The target is an addiction module toxin of the HicA family, from a candidate bacterial phylum.

Target sequence: MTDDLGWRELINLAGVCWFVIFEGGKHTKVKAKSGKFITTIPRHHKLDRNLVKGIIKQFRLFGCDC

The site centres on a lysine-rich loop, flanked by strands and a helix that expose hydrophobic side chains. The binder is an antibody Fv.

Starting design: VH: EVKLEESGGGLVQPGGSMKLSCAASGFTFSNALMDWVRQSPEKGLEWVAEILNKLQGYATNYAESVKGRFTISRDDSRSVVYLQMNNLKPEDTGIYYCTGPQLDYWGQGTTLTVSS VL: DIVLTQSPASLAVSLGQRATISCRASESVTEEGDTFLNWFQQKAGQPPKFLIYAGSKLLSGVPARFSGSGSGTDFSLIIHPVEEDDTAVYFCQQATYNLFTFGGGTKLEIK

Co-folded model of the target and the binder:
């Protein structure tokens, strides 16, 4: 199934995984509870598929079951 | 349920070596960054080392106080993280905790004593 | 490395009173209004446990009598009212440059 994920879906996933979200205008910053930086997420309704895969890999590195 | 279980601690003389193990379960171990943190009465809690996953090339980072002497590694097929400690010093004495992912879960710790 | 200095080293508080534990950072752990100073609780014979993250956010299951405050370099953990179960060592923690550092700990005892 092709994922048509955007900023909102990734923010929701970060919330489910107990990550901390910081708003930065064009991009959202995501940190682990420990305070370590995870990634940024561009504020677009639909994101490039390879970018989405990269963000999800970072989420998994920091303990997200996704 | 996440479970981390350290082993391999003990008494060792200065200059000696020891290898710690941490068996992990209850999460996708092969995806997750893993850390060692130690605790002593003199210095409190100190981060020691981290190891990333396979996609990140198993990259490692070390506290300056242990760099060159300690090696963190992992075996994803067994869900185990290791800490090889060489040229041990009295200031390495403490309880060694396996943590991950990040500081979310901690094992019970294993005690290393470096003394003559 | 950011050095975290806790005070006092130990504290004895009567049941039902307020305990205040301070953590001072050698440089700011607040970035563009975003604070990342954490608190851990460690009971005797147990590993540390996450208590508060991002300055003031409580972990699930942590009683509301725990609170965190502060910004920049000066932070406090407040326990009010103190209960017998709160006997523990409390640590602050940060990762501003993606390196974990911890405070020296504050031992809380109930008189």
């Amino acid at each position: 199934m092709t994922d048509d994920l955007g900023w909102r879906e990734l923010i929701n996933l970060a919330g489910v995984c107990w990550f901390v979200i910081f708003e930065g205008g064009k991009h959202t910053k995501v940190k682990a509870k420990s305070g370590k930086f995870i990634t940024t997420i561009p504020r677009h309704h639909k994101l490039d598929r390879n970018l989405v895969k990269g963000i999800i890999k970072q989420f998994r590195l920091f303990g997200c079951d996704c | 349920e996440v479970k981390l279980e350290e082993s391999g601690g003990g008494l060792v003389q200065p200059g000696g070596s020891m290898k710690l193990s941490c068996a992990a379960s209850g999460f996708t171990f092969s995806n997750a960054l893993m850390d060692w943190v130690r605790q002593s009465p003199e210095k409190g809690l100190e981060w020691v080392a981290e190891i990333l996953n396979k996609l990140q090339g198993y990259a490692t980072n070390y506290a300056e106080s242990v760099k060159g002497r300690f090696t963190i590694s992992r075996d994803d097929s067994r869900s185990v993280v290791y800490l090889q400690m060489n040229n041990l010093k009295p200031e390495d004495t403490g309880i060694y905790y396996c943590t991950g992912p990040q500081l979310d879960y901690w094992g019970q710790g294993t005690t290393l004593t470096v003394s003559s | 490395d950011i050095v975290l200095t806790q005070s006092p080293a130990s504290l004895a508080v009567s049941l039902g009173q307020r305990a205040t534990i301070s953590c001072r950072a050698s440089e700011s752990v607040t970035e563009e209004g975003d604070t990342f100073l954490n608190w851990f609780q460690q009971k005797a014979g147990q590993p540390p446990k996450f208590l508060i993250y991002a300055g003031s956010k409580l972990l699930s299951g942590v009683p509301a009598r725990f609170s965190g405050s502060g910004s920049g370099t000066d932070f406090s953990l407040i326990i009010h009212p103190v209960e017998e179960d709160d006997t523990a060592v409390y640590f602050c923690q940060q990762a501003t440059y993606n390196l974990f550092t911890f405070g020296g700990g504050t031992k809380l005892e109930i008189k």

Binder residues are marked heavy or light, and all others belong to the target. Numbering runs sequentially along each chain. Each mutant is built on and compared with the template, the best design so far. All structures and effects on binding are a prediction model's best guesses, not measurements.

## Mutant 1: heavy Gln102→Asp

Heavy Gln102, in CDR-H3, hydrogen-bonds to target Ser34 and rests against Lys36 and Phe62. Compared with the template, Asp produces tighter predicted binding and is carried forward. It gives up Lys36 but adds a hydrogen bond to the Ser34 backbone, suggesting that a short carboxylate fits this loop well.

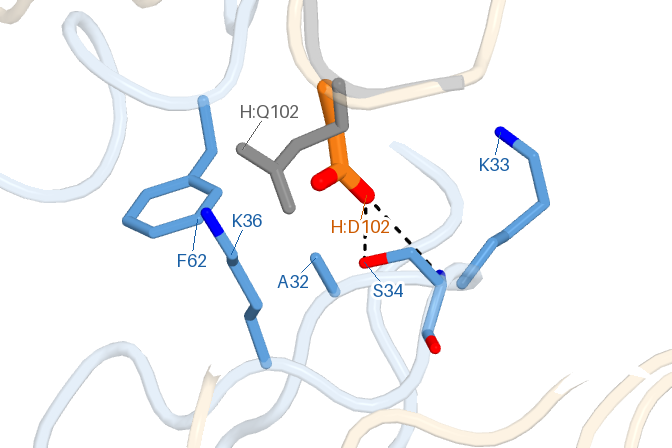
Heavy Gln102→Asp by Ser34, Lys36 and Phe62, with the old side chain gray, the new orange and target residues blue. Only one of the repeated predictions is pictured each time, with dashes for its possible hydrogen bonds; the text goes by what most predictions agree on, which may be fewer bonds.

## Mutant 2: heavy Glu50→Arg

Heavy Glu50, in CDR-H2, forms a salt bridge with target Lys36. In simulations, the Arg mutant binds far less favorably than the template. No reliable pose emerges, but a long cation facing lysine would plausibly replace attraction with repulsion.

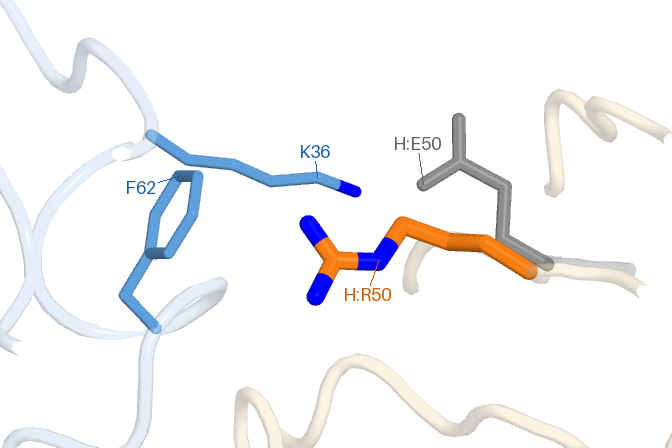
Heavy Glu50→Arg, overlaid on the template pose, by Lys36 and Phe62.

## Mutant 3: light Asn38→Arg and Ala95→Asn

Light Asn38 (CDR-L1) hydrogen-bonds to the backbone of target Lys33 and Ser34, while light Ala95 (CDR-L3) touches Gly35. Of template and mutant, the better predicted binder is the template, by far. The mutant cannot be placed with confidence; either larger side chain may crowd the loop.

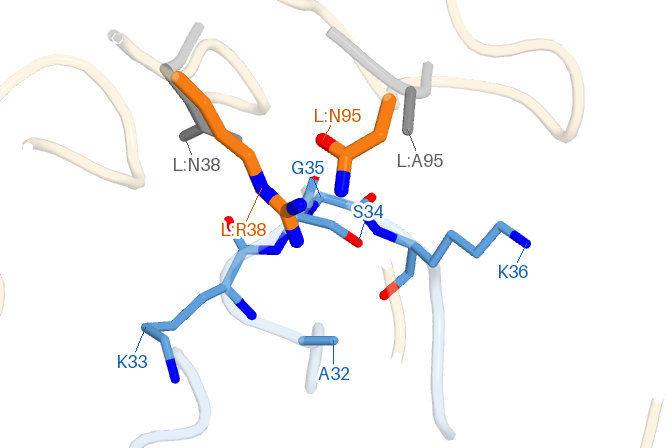
Light Asn38→Arg and Ala95→Asn, overlaid on the template pose, by Lys33, Ser34 and Gly35.

## Mutant 4: light Gly33→Leu and Phe36→Trp

In CDR-L1, light Gly33 has no stable contact, and light Phe36 covers target Val20, Phe22 and Lys31. Carrying both mutations, the Fv is expected to bind more weakly than the template. Leu finds no partner, Trp keeps those contacts and adds Gly35, and light Ser60 loses Trp18. Extra bulk may shift the fit, though neither mutation is tested alone.

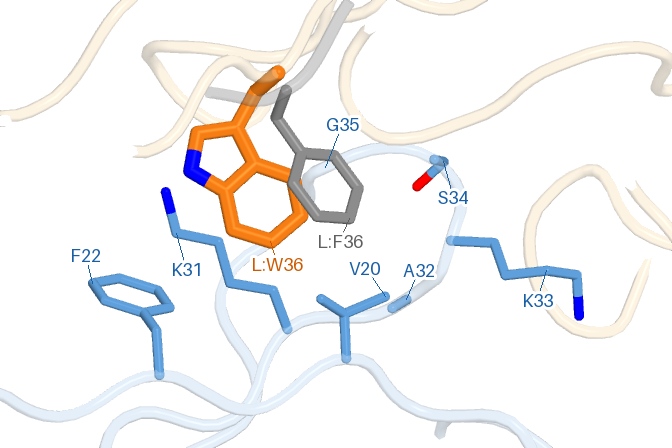
Light Phe36→Trp by Val20, Phe22, Lys31 and Gly35.

## Mutant 5: heavy Asp102→Tyr

Heavy Asp102 hydrogen-bonds to the backbone and side chain of target Ser34 and touches Phe62. Tyr greatly weakens predicted binding. The pose is uncertain, but the ring probably cannot reproduce the close polar fit of Asp.

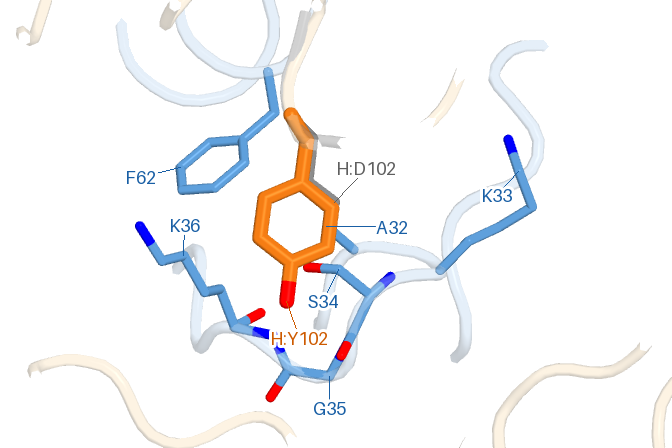
Heavy Asp102→Tyr, overlaid on the template pose, by Ser34 and Phe62.

## Mutant 6: heavy Leu33→Val and Pro101→Gln

Heavy Leu33 (CDR-H1) lies against target Leu61 and Phe62, with a backbone hydrogen bond to Leu61; heavy Pro101 (CDR-H3) meets Gly63. The computed verdict is reduced binding. These contacts survive, but heavy Asp102 loses its bond to the Ser34 backbone. Removing proline may loosen CDR-H3, although Val could also be responsible.

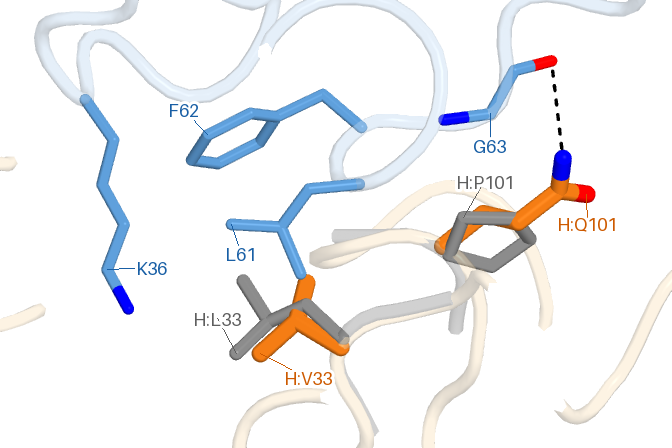
Heavy Leu33→Val and Pro101→Gln by Leu61, Phe62 and Gly63.

## Mutant 7: heavy Asn31→Asp and light Asp34→Tyr

Heavy Asn31 (CDR-H1) touches target Arg60, and light Asp34 (CDR-L1) touches Phe22. The pair produces tighter modelled binding, and this mutant becomes the template. Both keep their partners, while CDR-H3 gains packing against Ala32, Ser34 and Phe62. An acid near arginine and a ring against phenylalanine are both sensible matches, so either may contribute.

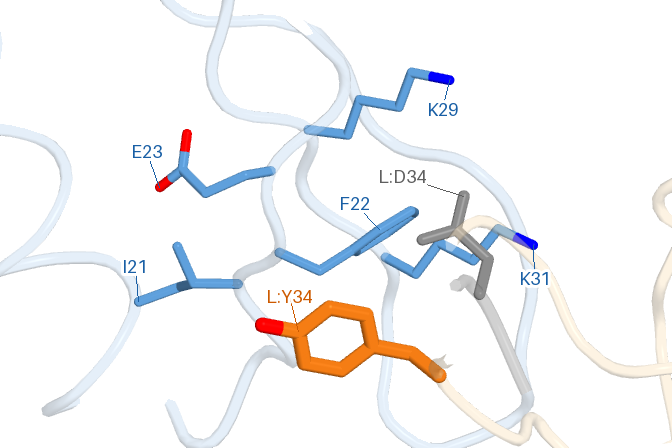
Light Asp34→Tyr by Phe22 and Lys31.

## Mutant 8: light Glu32→Asp

Light Glu32, in CDR-L1, lies against target Phe22 and Gly24. In simulations, the Asp mutant binds about as favorably as the template, which stays. Asp trades that packing for a salt bridge to Lys29, apparently an even exchange.

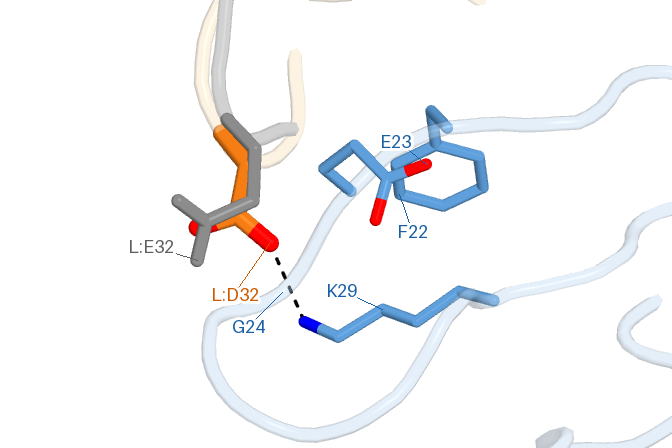
Light Glu32→Asp by Phe22, Gly24 and Lys29.

## Mutant 9: heavy Asp104→Gly

Heavy Asp104, in CDR-H3, makes a salt bridge with target Lys33. Of the two designs, the template is much the better predicted binder. Gly makes no lasting contact, probably leaving the lysine without a countercharge, and may also make CDR-H3 more flexible.

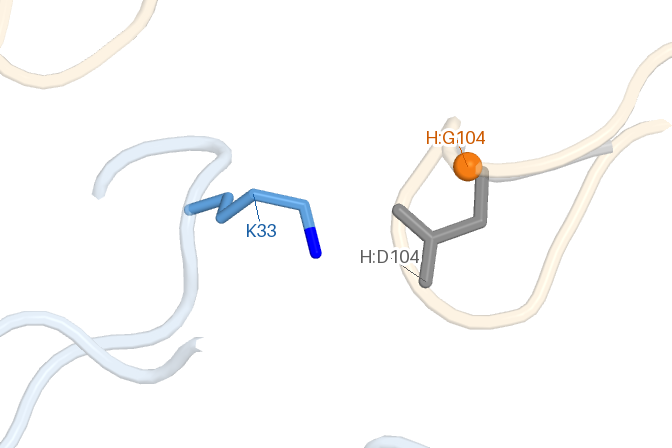
Heavy Asp104→Gly by Lys33.

## Mutant 10: heavy Asp102→Gly

Heavy Asp102 now touches target Ala32, Ser34 and Phe62, and hydrogen-bonds to the Ser34 side chain and the backbone of Lys33 and Ser34. With Gly, the Fv is expected to be a far weaker binder. No dependable pose results. As Tyr also fares badly, the position seems to need specific hydrogen bonds, beyond simply avoiding bulk.

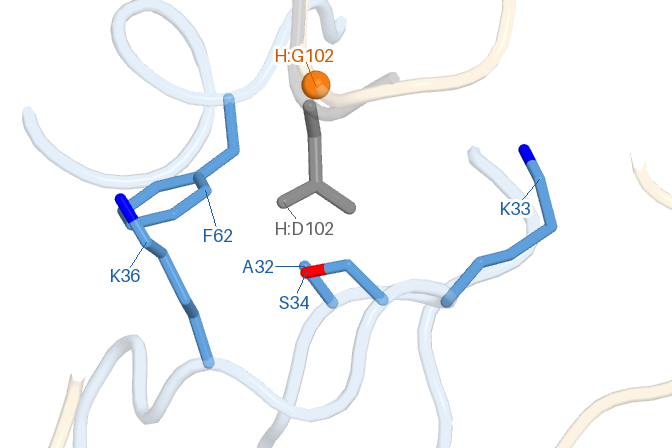
Heavy Asp102→Gly, overlaid on the template pose, by Lys33, Ser34 and Phe62.

## Mutant 11: light Lys57→Arg

Light Lys57, in CDR-L2, has no consistent target contact. Arg has essentially no effect on predicted binding and is not kept. It only grazes Val20, as might be expected of a conservative swap at the rim.

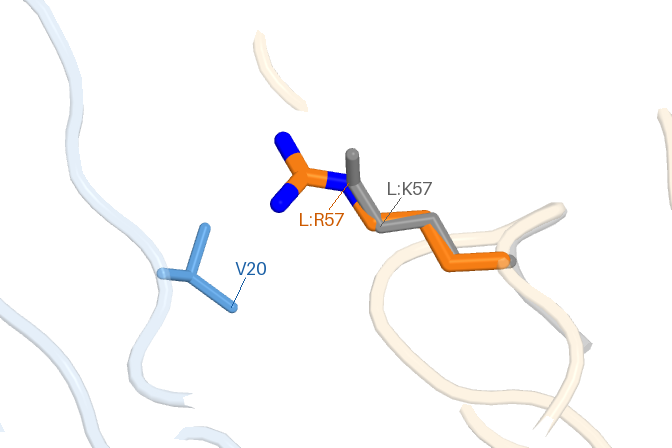
Light Lys57→Arg by Val20.

## Mutant 12: heavy Leu52→Pro

Heavy Leu52, in CDR-H2, sits against target Leu61. The computed verdict on Pro is roughly unchanged binding, so Leu stays. Pro hardly reaches Leu61, but heavy Gln56 now contacts it, perhaps compensating.

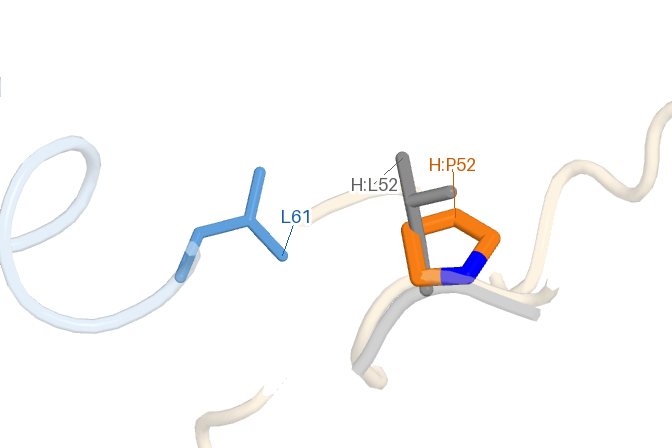
Heavy Leu52→Pro by Leu61.

## Mutant 13: heavy Asp31→Glu and Asp104→Ser

Heavy Asp31 touches target Arg60, and heavy Asp104 pairs with Lys33. Together, the mutations produce much looser predicted binding. Glu switches to a salt bridge with Lys57, Ser has no stable contact, and light Ala54 loses Val20. Given mutant 9, losing the Lys33 bridge is the likelier cause.

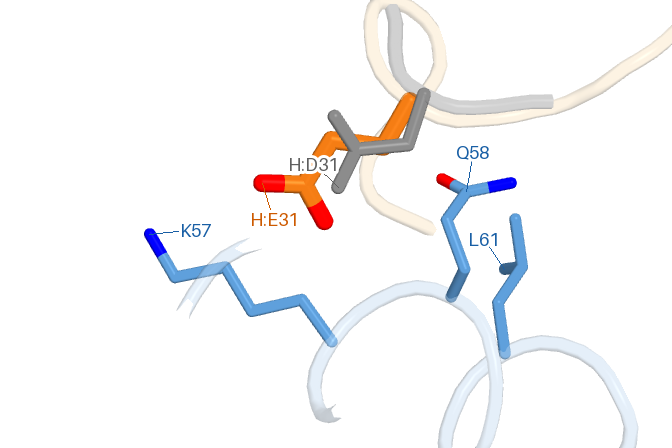
Heavy Asp31→Glu by Lys57, Gln58 and Leu61, with the template overlaid on the mutant pose.

## Mutant 14: light Gly33→Ser and Phe100→Tyr

Light Gly33 lacks a regular partner, while light Phe100 (CDR-L3) rests on target Ser34 and Lys36. The simulated mutant binds about as well as the template, and neither mutation is kept. Contacts are unchanged, so the added hydroxyls seem tolerated but unused.

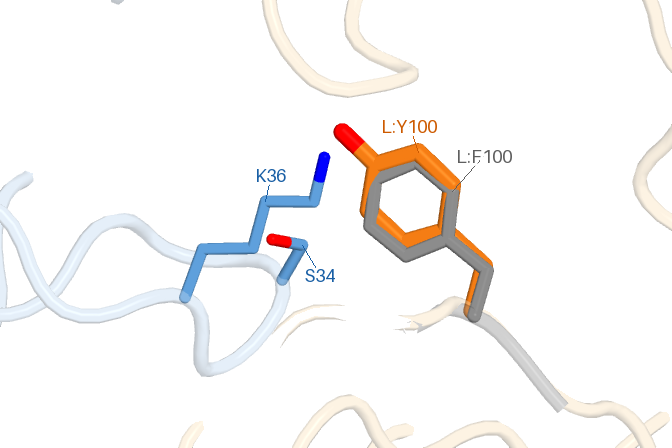
Light Phe100→Tyr by Ser34 and Lys36.

## Mutant 15: light Glu32→Asp and Lys57→Arg

Light Glu32 touches target Phe22 and Gly24; light Lys57 makes no lasting contact. Neither mutant nor template is clearly the better predicted binder, so the template stays. Asp now keeps the packing while bridging to Lys29, and Arg brushes Val20. That bridge may be worth little, as is common for exposed ion pairs.

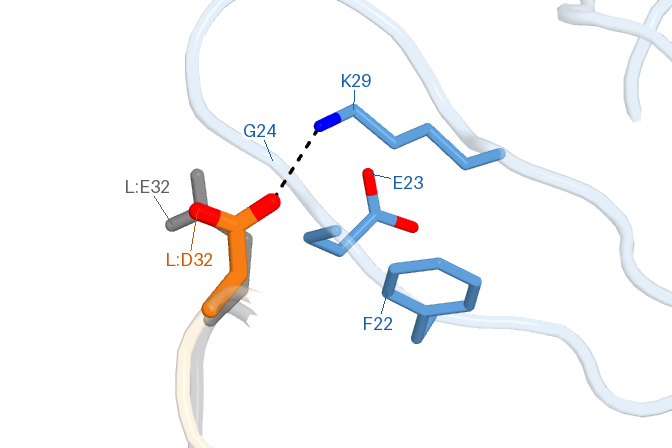
Light Glu32→Asp by Phe22, Gly24 and Lys29.

## Mutant 16: light Tyr34→Ile and Asn98→Tyr

Light Tyr34 lies on target Phe22; light Asn98 (CDR-L3) touches Lys36 and hydrogen-bonds to the Phe37 backbone. Carrying both mutations, the Fv is a weaker binder in the model. Ile still meets Phe22, but light Tyr98 replaces the Phe37 bond with one from its own backbone to Lys36. Heavy Asp35 gains a salt bridge to Lys36, and heavy Asp102 loses packing against Ser34. A disturbed grip on the loop may be the cost, though the two mutations cannot be separated.

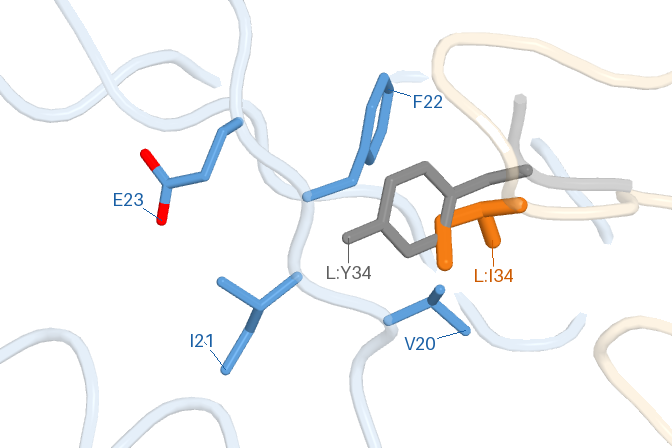
Light Tyr34→Ile by Val20 and Phe22.

## Mutant 17: light Phe36→Val and Phe100→Tyr

Light Phe36 covers target Val20, Phe22 and Lys31, and light Phe100 meets Ser34 and Lys36. The pair leaves predicted binding about the same and is not kept. Val exchanges Lys31 for Gly35, and Tyr holds its contacts. Some others lapse, including the bond from light Asn38 to Ser34. A ring at light position 36 appears dispensable.

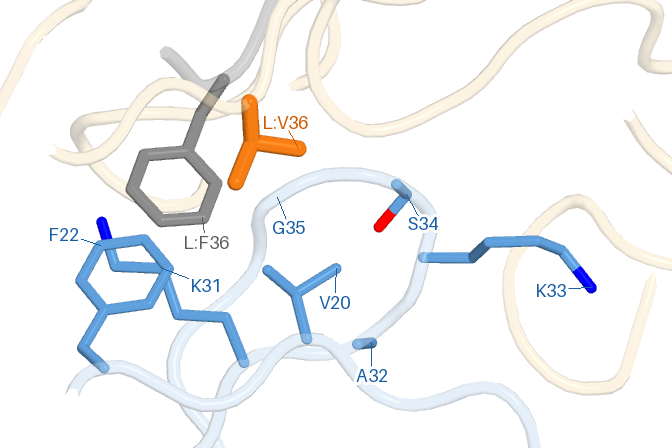
Light Phe36→Val by Val20, Phe22, Lys31 and Gly35.

## Mutant 18: heavy Gln56→Glu and light Phe36→Asn

Heavy Gln56 (CDR-H2) hydrogen-bonds to target Gln58, and light Phe36 lies across Val20, Phe22 and Lys31. The computed verdict is improved binding, and both mutations are kept. Glu retains its bond, Asn hydrogen-bonds to the Gly35 backbone, and light Tyr34 takes over Val20 and Lys31, although CDR-H3 loses some packing. The gain could come from the new backbone bond, from added negative charge near a basic surface, or both.

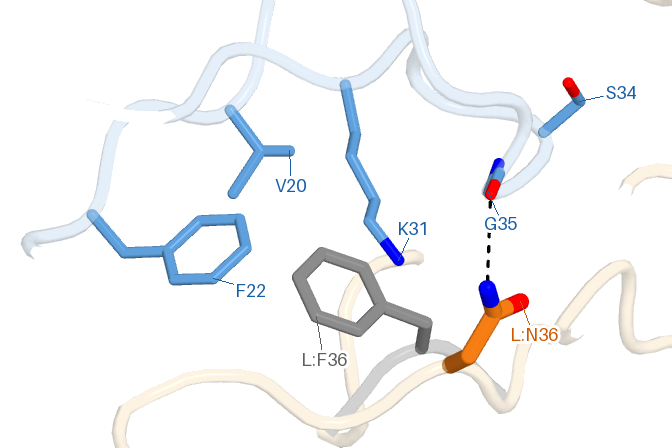
Light Phe36→Asn by Val20, Phe22, Lys31 and Gly35.

## What the target wants

Mutant 18 is the best design, predicted to bind far better than the start. It carries heavy Asn31→Asp, Gln56→Glu and Gln102→Asp, with light Asp34→Tyr and Phe36→Asn.

Final design: VH: EVKLEESGGGLVQPGGSMKLSCAASGFTFSDALMDWVRQSPEKGLEWVAEILNKLEGYATNYAESVKGRFTISRDDSRSVVYLQMNNLKPEDTGIYYCTGPDLDYWGQGTTLTVSS VL: DIVLTQSPASLAVSLGQRATISCRASESVTEEGYTNLNWFQQKAGQPPKFLIYAGSKLLSGVPARFSGSGSGTDFSLIIHPVEEDDTAVYFCQQATYNLFTFGGGTKLEIK

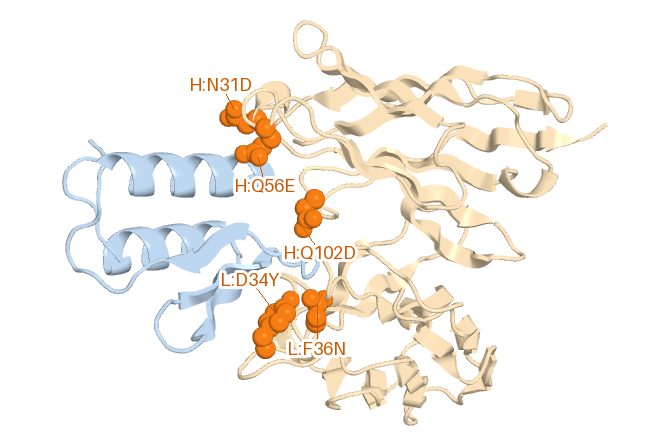
The final complex, with the target pale blue, the binder pale orange and side chains that differ from the start as orange spheres.

The predictions favor a close polar grip on the target loop from Lys33 to Lys36. Three acids carry it: heavy Asp104 at Lys33, heavy Asp102 at Ser34 and heavy Glu50 at Lys36. The amides of light Asn36, Asn38, Gln93 and Asn98 add hydrogen bonds to the target backbone.

On the flanks, the favored design sets light Tyr34 over Val20 and Phe22, and heavy Leu33 against Leu61 and Phe62, with acids at heavy positions 31 and 56 beside the helix. Support for these choices comes only from paired mutations.

The predictions argue against removing or reversing the three central charges and, less certainly, against added bulk around the loop. Conservative changes at light positions 32, 57 and 100 make little predicted difference.